Seventeen-free title check aside, this is a nanobody design study.

The surface that this nanobody covered lay near the start of the target's chain, where a short loop and a strand lead into a helical region. The target was a plasmid stabilization system protein from Euryarchaeota. All structures and outcomes described here were computed predictions about the interface, and none was measured.

Target sequence: MTWEIILTPGAERDLKNLPKADGKRIVDELTGLANEPYPRSCVKKLKGHKSMPLYSYRVGQYRIIMTIEDNVMVLFIIEIGGRGKIYRKY

Starting nanobody: QLQLVESGGGLVQAGGSMRLSCAASGSIDGYFMGWHRQAPGKQRELVAAIIVGFTNYDDSVKGRFTISRDNTKNTVYLQMNSLKVEDTAVYYCARGNSLRGPFAYWGQGTQVTVSS

Here is the predicted structure of the unmutated complex.
């Protein structure tokens, strides 16, 4: 069972602006997540987003914000950022 | 429905170069894109993949092949240099979910034949 990963334009920009080693690690971790049969078990649901549930995935000091679309098996990557920035925003 | 159309294949002598193109009918922004190849009697194997500026290559092509993309043209390229007879295969463009596969959408393929 394999999930598709789609990056928003914002997430693409976030990834491009990271140091190359960090960006590569994040891409590898997202690949691993997409190969999980149950990605929901690997991510943390964020509070306060009833109309559009959001989830976070940790890679080192970075957090990756996504939606999970079970019906089409898609992980939609919304934002990638440092822990402090993500915590304040989400 | 997404369509991927490969072009640029053909006959080339060993040591030569060739550039493959993959035109997508829709946006490839934010997707993992890749090239696979299938030699006669063999399983299809990943050659190269790209997401944003991050790439992965099969060890057999590192240093010789370069994957690139132009999102404004919805096109993925494979530049193949220092070609060897063992590179002979049908090359497929694909869209998927990782730098290693599996991929979900495939083109029809383009034949590359390397003669000695």
């Amino acid at each position: 069972m394999t999930w598709e990963i789609i990056l928003t334009p914002g997430a693409e920009r976030d990834l491009k602006n990271l140091p190359k080693a960090d960006g590569k690690r994040i891409v590898d971790e997202l690949t691993g997540l997409a190969n999980e049969p149950y990605p929901r078990s690997c991510v943390k649901k964020l509070k306060g987003h009833k109309s559009m549930p959001l989830y976070s995935y940790r890679v080192g000091q970075y957090r990756i914000i996504m939606t999970i679309e079970d019906n089409v098996m898609v992980l939609f990557i919304i934002e990638i950022g440092g822990r402090g920035k993500i915590y304040r925003k989400y | 429905q997404l369509q991927l159309v490969e072009s640029g294949g053909g006959l080339v002598q060993a040591g030569g170069s060739m550039r493959l193109s993959c035109a997508a009918s829709g946006s490839i922004d934010g997707y993992f894109m890749g090239w696979h190849r299938q030699a006669p009697g063999k399983q299809r194997e990943l050659v190269a993949a790209i997401i944003v500026g991050f790439t992965n290559y099969d060890d057999s092509v590192k240093g010789r092949f370069t994957i690139s993309r132009d999102n404004t043209k919805n096109t993925v390229y494979l530049q193949m240099n220092s070609l060897k007879v063992e590179d002979t295969a049908v090359y497929y463009c694909a869209r998927g979910n990782s730098l290693r596969g599996p991929f979900a959408y495939w083109g029809q393929g383009t034949q590359v034949t390397v003669s000695s």

Residues are numbered sequentially along each chain, with no antibody numbering scheme. Each step modified the parent, meaning the best design so far, in its binding loops CDR1, CDR2 or CDR3.

The first step combined Asn97→Gly and Leu99→Pro in CDR3, and was predicted to compromise affinity for the target. Glycine loosens a backbone and proline restricts it, but neither parent nor variant could be placed reliably on the target, so contacts could not explain the loss.

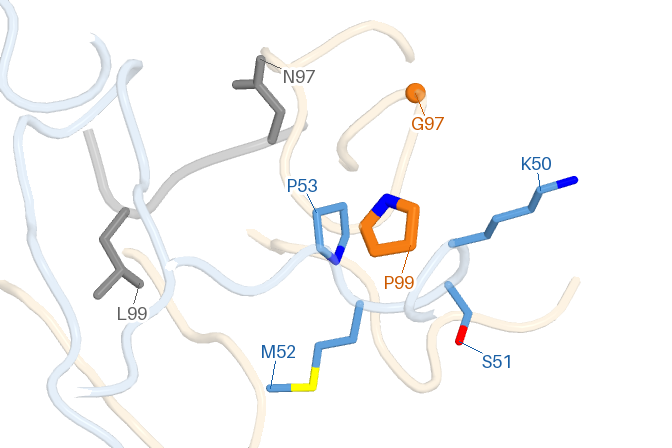
Asn97→Gly and Leu99→Pro are shown with the old binder laid onto the new pose, old side chains in gray, new ones in orange, and target Lys50, Ser51, Met52 and Pro53 in blue. These views use one predicted model apiece and draw its polar contacts as dashes; only those that persist from model to model count as bonds in the text.

Computed scoring of Gly30→Phe in CDR1 placed it below the parent. The replacement put a large ring where there had been no side chain. With the binding geometry uncertain before and after, the cause remained unknown.

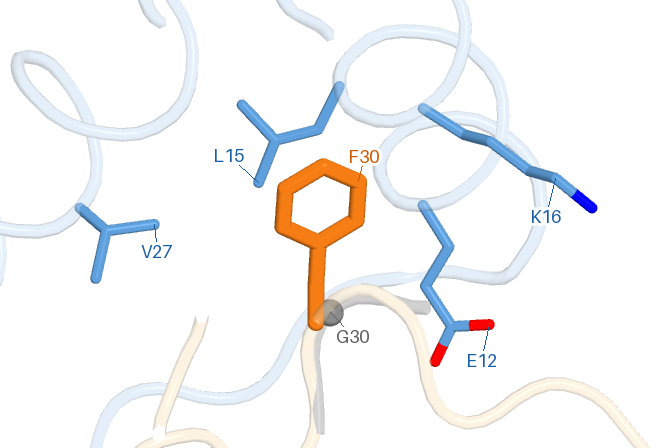
Gly30→Phe is shown with target Glu12, Leu15, Lys16 and Val27, the old binder overlaid on the new pose.

Val52→Trp in CDR2 was modelled as a probable impairment. A small branched side chain became a bulky aromatic one, yet the added hydrophobic surface brought no dependable binding position.

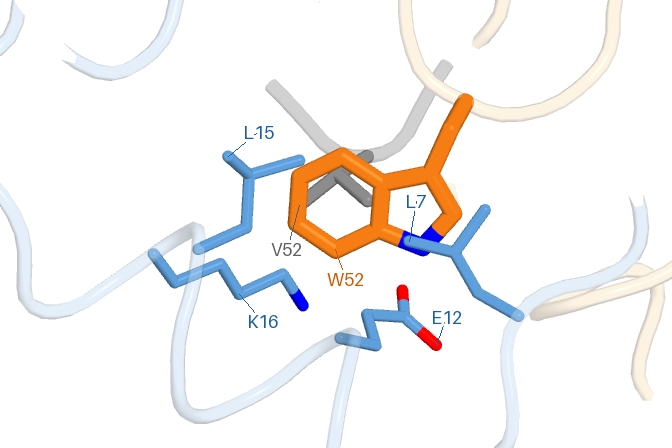
Val52→Trp is shown with target Leu7, Glu12, Leu15 and Lys16.

In the presence of Ser98→Gln in CDR3, predicted binding appeared diminished. Glutamine can reach farther than serine for a hydrogen bond, but the complex was too uncertain to identify a partner for either.

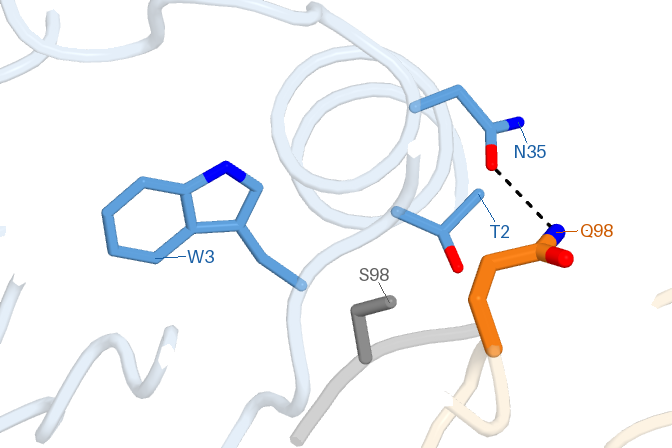
Ser98→Gln is shown with target Thr2, Trp3 and Asn35, the old binder overlaid on the new pose.

The Gly96→Arg replacement in CDR3 compromised predicted affinity. It exchanged a flexible residue for a long, positively charged one, and the nanobody's placement stayed unresolved.

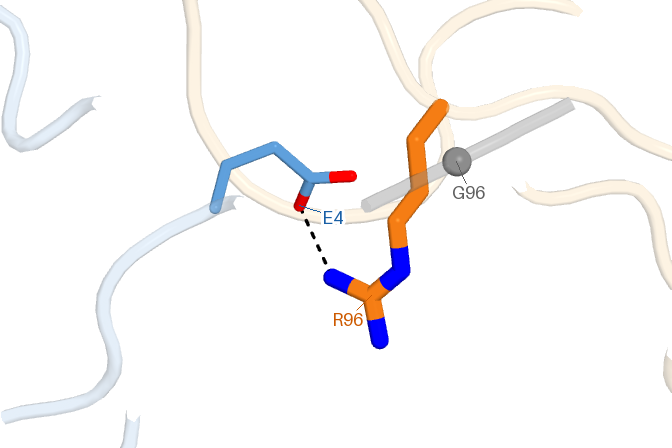
Gly96→Arg is shown with target Glu4, the old binder overlaid on the new pose.

Computed scoring of Gly96→Lys put it below the parent, again without trustworthy contacts. Two positive side chains had now fared poorly here, suggesting that their bulk, their charge or the loss of glycine's flexibility was unwelcome. The starting design remained the parent.

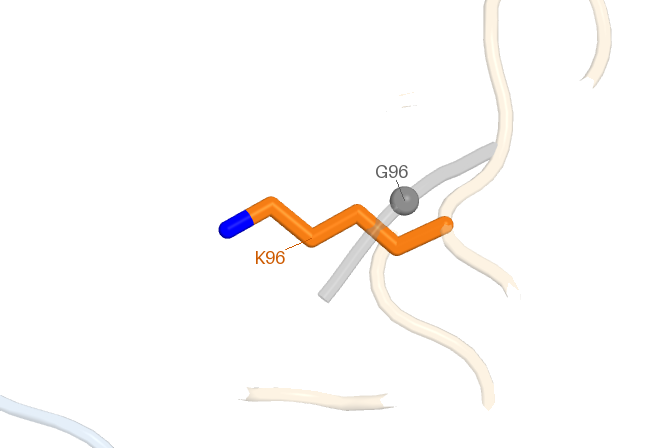
Gly96→Lys is shown with the old binder overlaid on the new pose and no target residue near enough to draw.

Gly53→Glu in CDR2 was modelled as a probable improvement. The nanobody now took a defined position, in which its Glu53 just grazed target Lys20. Attraction between opposite charges may have helped orient the loop, although so light a contact could not fully explain the gain. This variant became the parent.

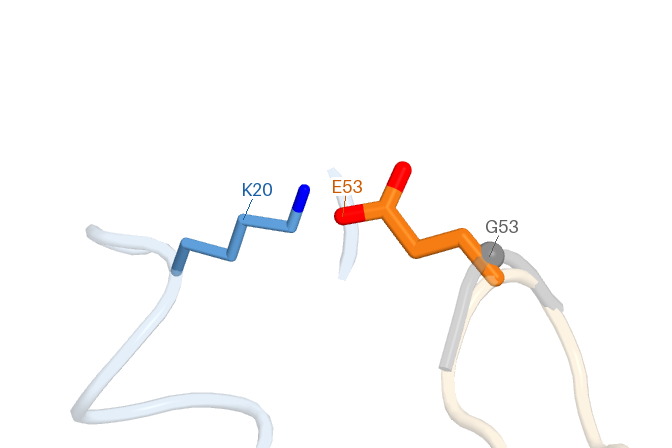
Gly53→Glu is shown with target Lys20.

With Phe32→Gly in CDR1, predicted binding appeared greatly diminished. The parent's ring had rested against target Ile5 and Val27, bridging the strand and a helix. Without it the nanobody lost its defined position, which suggested that this hydrophobic bridge was an anchor.

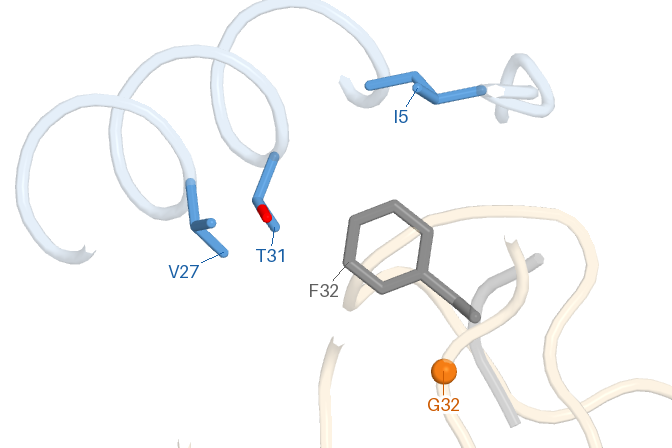
Phe32→Gly is shown with target Ile5, Val27 and Thr31.

The Pro102→Glu replacement in CDR3 boosted predicted affinity. Both side chains lay against target Thr2, and the differences arose elsewhere. Binder Asn97 gained a hydrogen bond to target Asn35 while giving up its packing against Glu4, and binder Leu99 came to rest on target Lys24. Removing proline's constraint may have let the loop settle differently. Glu102 was carried forward alongside Glu53.

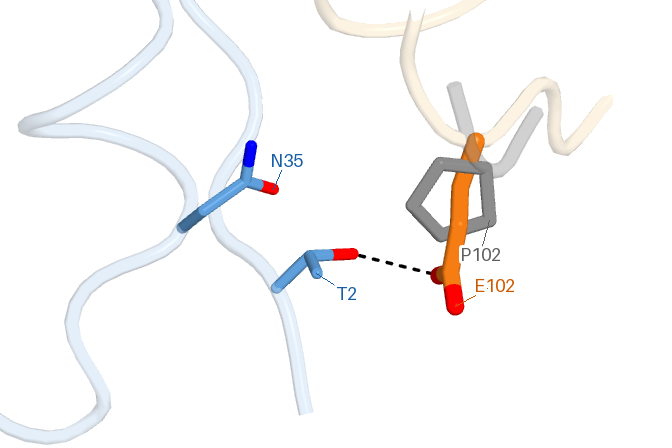
Pro102→Glu is shown with target Thr2 and Asn35.

Computed scoring of Asn97→Gly, this time alone, placed it below the parent. Asparagine had made hydrogen bonds to the backbone of target Trp3 and to Asn35, and had leaned on Ala34. Glycine only brushed the target from Thr2 to Ile5. Binder Ile51 and Leu99 also lost their respective contacts with target Leu7 and Lys24, so the asparagine seemed to steady more than its own neighborhood.

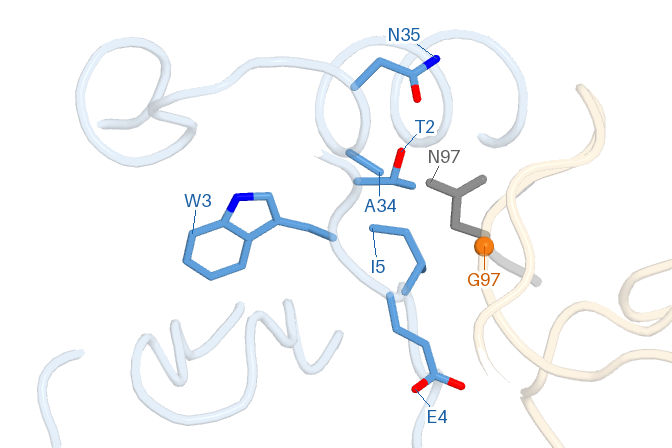
Asn97→Gly is shown with target Thr2 through Ile5, Ala34 and Asn35.

Phe32→Ile in CDR1 was modelled as a probable impairment, and a large one. Isoleucine still met target Ile5 but no longer reached Val27, and binder Leu99 came away from target Lys24 and Val27. Taken with the glycine result, this implied that hydrophobic character alone was insufficient and that the ring's size and shape mattered.

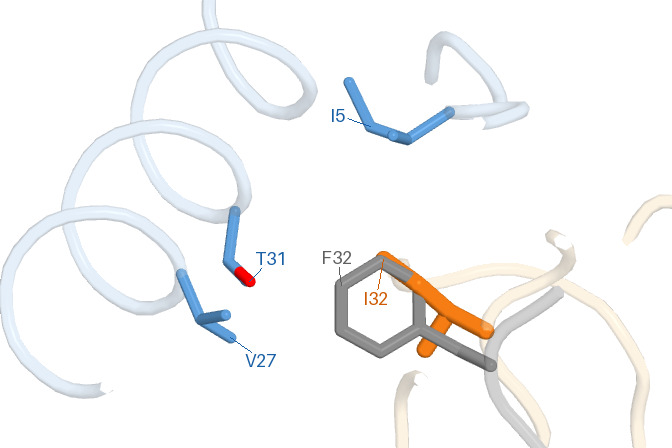
Phe32→Ile is shown with target Ile5, Val27 and Thr31.

In the presence of Gly96→Ser and Ser98→Tyr, both in CDR3, predicted binding appeared sharply diminished. In the parent, Gly96 had skimmed target Glu4 and Ser98 had sat against target Thr31. The variant could not be positioned with confidence. Both replacements added bulk and may have crowded the loop, but their effects could not be separated.

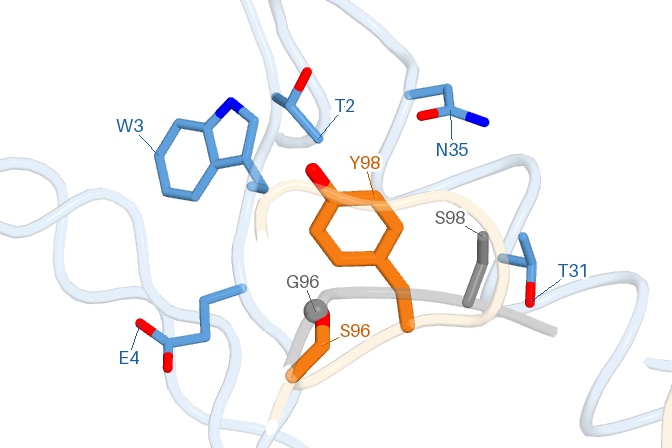
Gly96→Ser and Ser98→Tyr are shown with target Thr2, Trp3, Glu4, Thr31 and Asn35.

The Phe54→Glu replacement in CDR2 severely compromised predicted affinity. The ring had nestled among target Leu15, Gly23, Lys24 and Val27, whereas glutamate left no reliable binding arrangement. Nearby lysines can make an acid look attractive, but this patch probably needed a nonpolar face to cover its leucine, its valine and the space above its glycine.

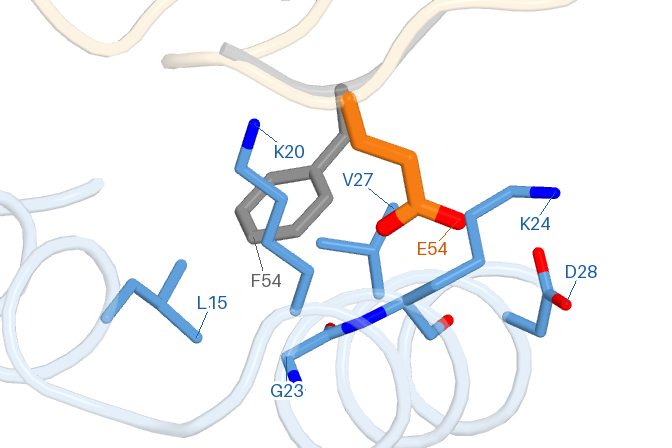
Phe54→Glu is shown with target Leu15, Lys20, Gly23, Lys24, Val27 and Asp28, the variant overlaid on the earlier design's pose.

Computed scoring of Asp29→Ser in CDR1 together with Ser98→Ala in CDR3 placed the pair far above the parent. Binder Asp29 had held a negative charge close to target Glu12, and serine replaced that likely repulsion with a hydrogen bond. Binder residue 98 shifted its contact from target Thr31 to Thr2.

The changes spread further. Binder Thr55 gained a backbone hydrogen bond to target Lys24, and binder Asn97 now pressed against target Ile5 and bonded to its backbone. In exchange, Asn97 released target Asn35, binder Tyr31 left target Glu4, and binder Leu99 left target Lys24. Relief of repulsion was a plausible contributor, but neither replacement was tested alone. Both passed into the new parent.

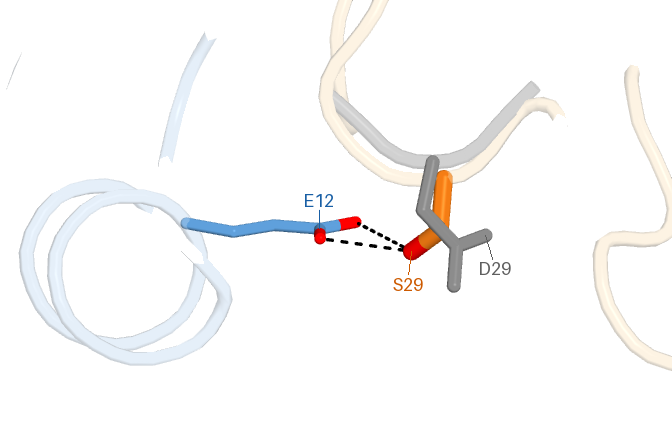
Asp29→Ser is shown with target Glu12.

Asn97→Gly, applied to this parent, was modelled as a probable impairment. Asparagine had formed hydrogen bonds with the backbone of target Trp3 and Ile5 while lying against Ile5, and glycine kept no lasting contact. Although the asparagine's partners had partly changed, removing it was again costly.

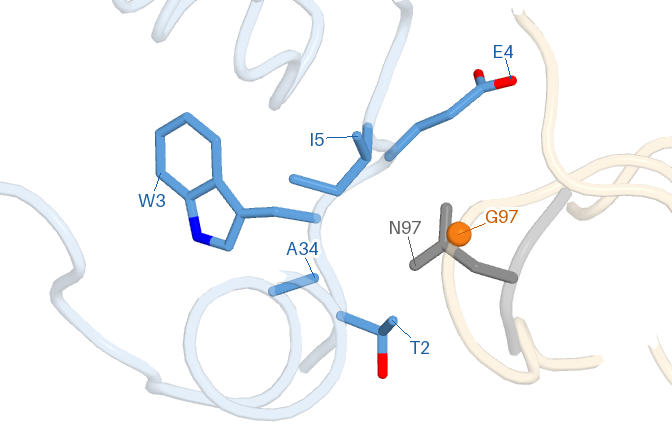
Asn97→Gly is shown with target Thr2 through Ile5 and Ala34.

With Asn97→Arg, predicted binding appeared greatly diminished. Arginine rested against target Thr2 without reproducing either backbone hydrogen bond, and binder Ala98 lost its own contact with Thr2. Arginine is a capable hydrogen bond donor, so the likely problem was fit: a short amide suited this stretch of backbone better than either a long side chain or none.

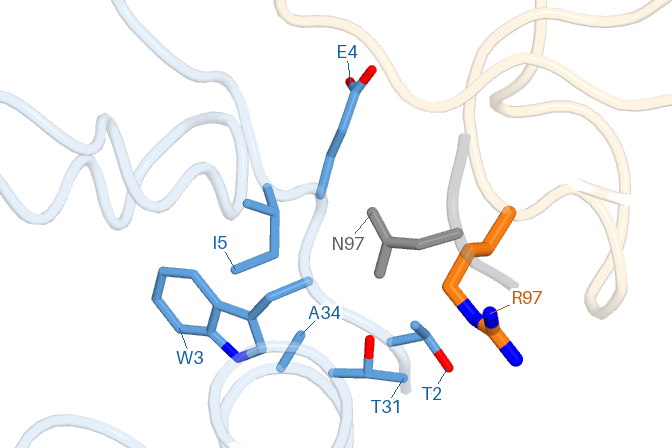
Asn97→Arg is shown with target Thr2 through Ile5, Thr31 and Ala34.

The Phe54→Tyr replacement in CDR2 spared predicted affinity, leaving it about level with the parent's. Tyrosine kept the contacts with target Gly23, Lys24 and Val27 but lacked those that phenylalanine made with Leu15 and Lys20. Set beside the glutamate result, this suggested that the aromatic ring mattered most and that a hydroxyl was tolerated. The parent was retained.

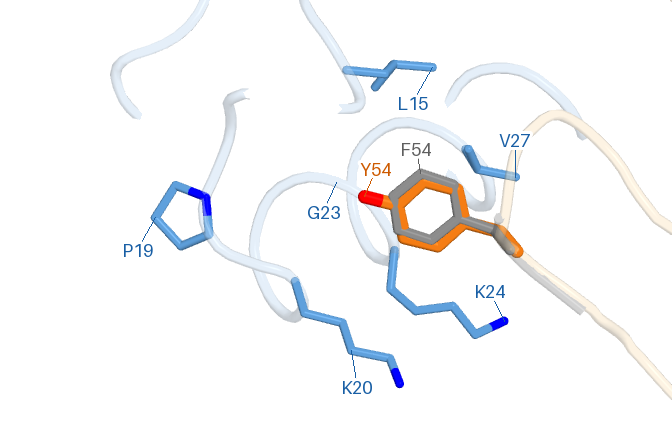
Phe54→Tyr is shown with target Leu15, Pro19, Lys20, Gly23, Lys24 and Val27.

The best design overall carried Asp29→Ser, Gly53→Glu, Ser98→Ala and Pro102→Glu. It had a confidently modelled interface and was predicted to bind far better than the starting nanobody.

Final sequence: QLQLVESGGGLVQAGGSMRLSCAASGSISGYFMGWHRQAPGKQRELVAAIIVEFTNYDDSVKGRFTISRDNTKNTVYLQMNSLKVEDTAVYYCARGNALRGEFAYWGQGTQVTVSS

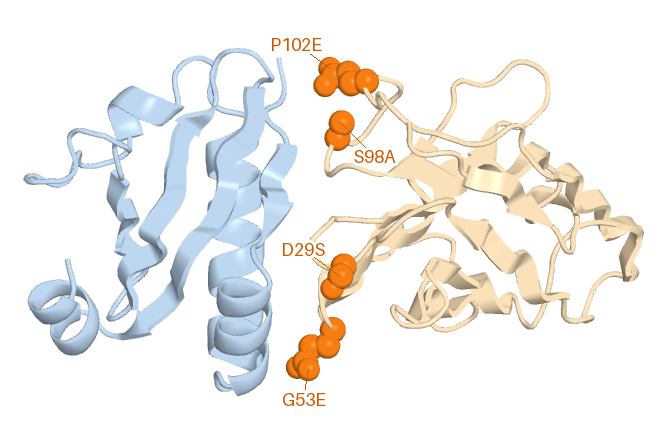
The whole final complex is shown with the target in pale blue, the binder in pale orange and the side chains that differ from the start as orange spheres.

The predictions favored a binder with two aromatic anchors on the target's hydrophobic surface. Binder Phe32 spanned target Ile5 and Val27, while phenylalanine or tyrosine at binder position 54 covered the helix around target Gly23, Lys24 and Val27. Around these anchors, binder Tyr31 met target Ile6, binder Ile51 met target Leu7 and Val27, and binder Val52 met target Glu12 and Lys16.

They also favored closely matched polar groups. Along the strand, binder Asn97 bonded to the backbone of target Trp3 and Ile5, binder Gly30 paired backbone to backbone with target Leu7, and binder Arg95 formed a salt bridge with target Glu4. Neutral Ser29 facing target Glu12 and small Ala98 beside target Thr2 were favored as a pair. Glutamates at binder positions 53 and 102 each helped, despite modest direct contact.

The predictions argued against shrinking the binder's Phe32, putting an acid in place of Phe54, or exchanging Asn97 for glycine or arginine. Less certainly, they discouraged a negative charge beside target Glu12 and added bulk at binder positions 30, 52, 96 and 98, where the evidence came from paired replacements or unresolved complexes.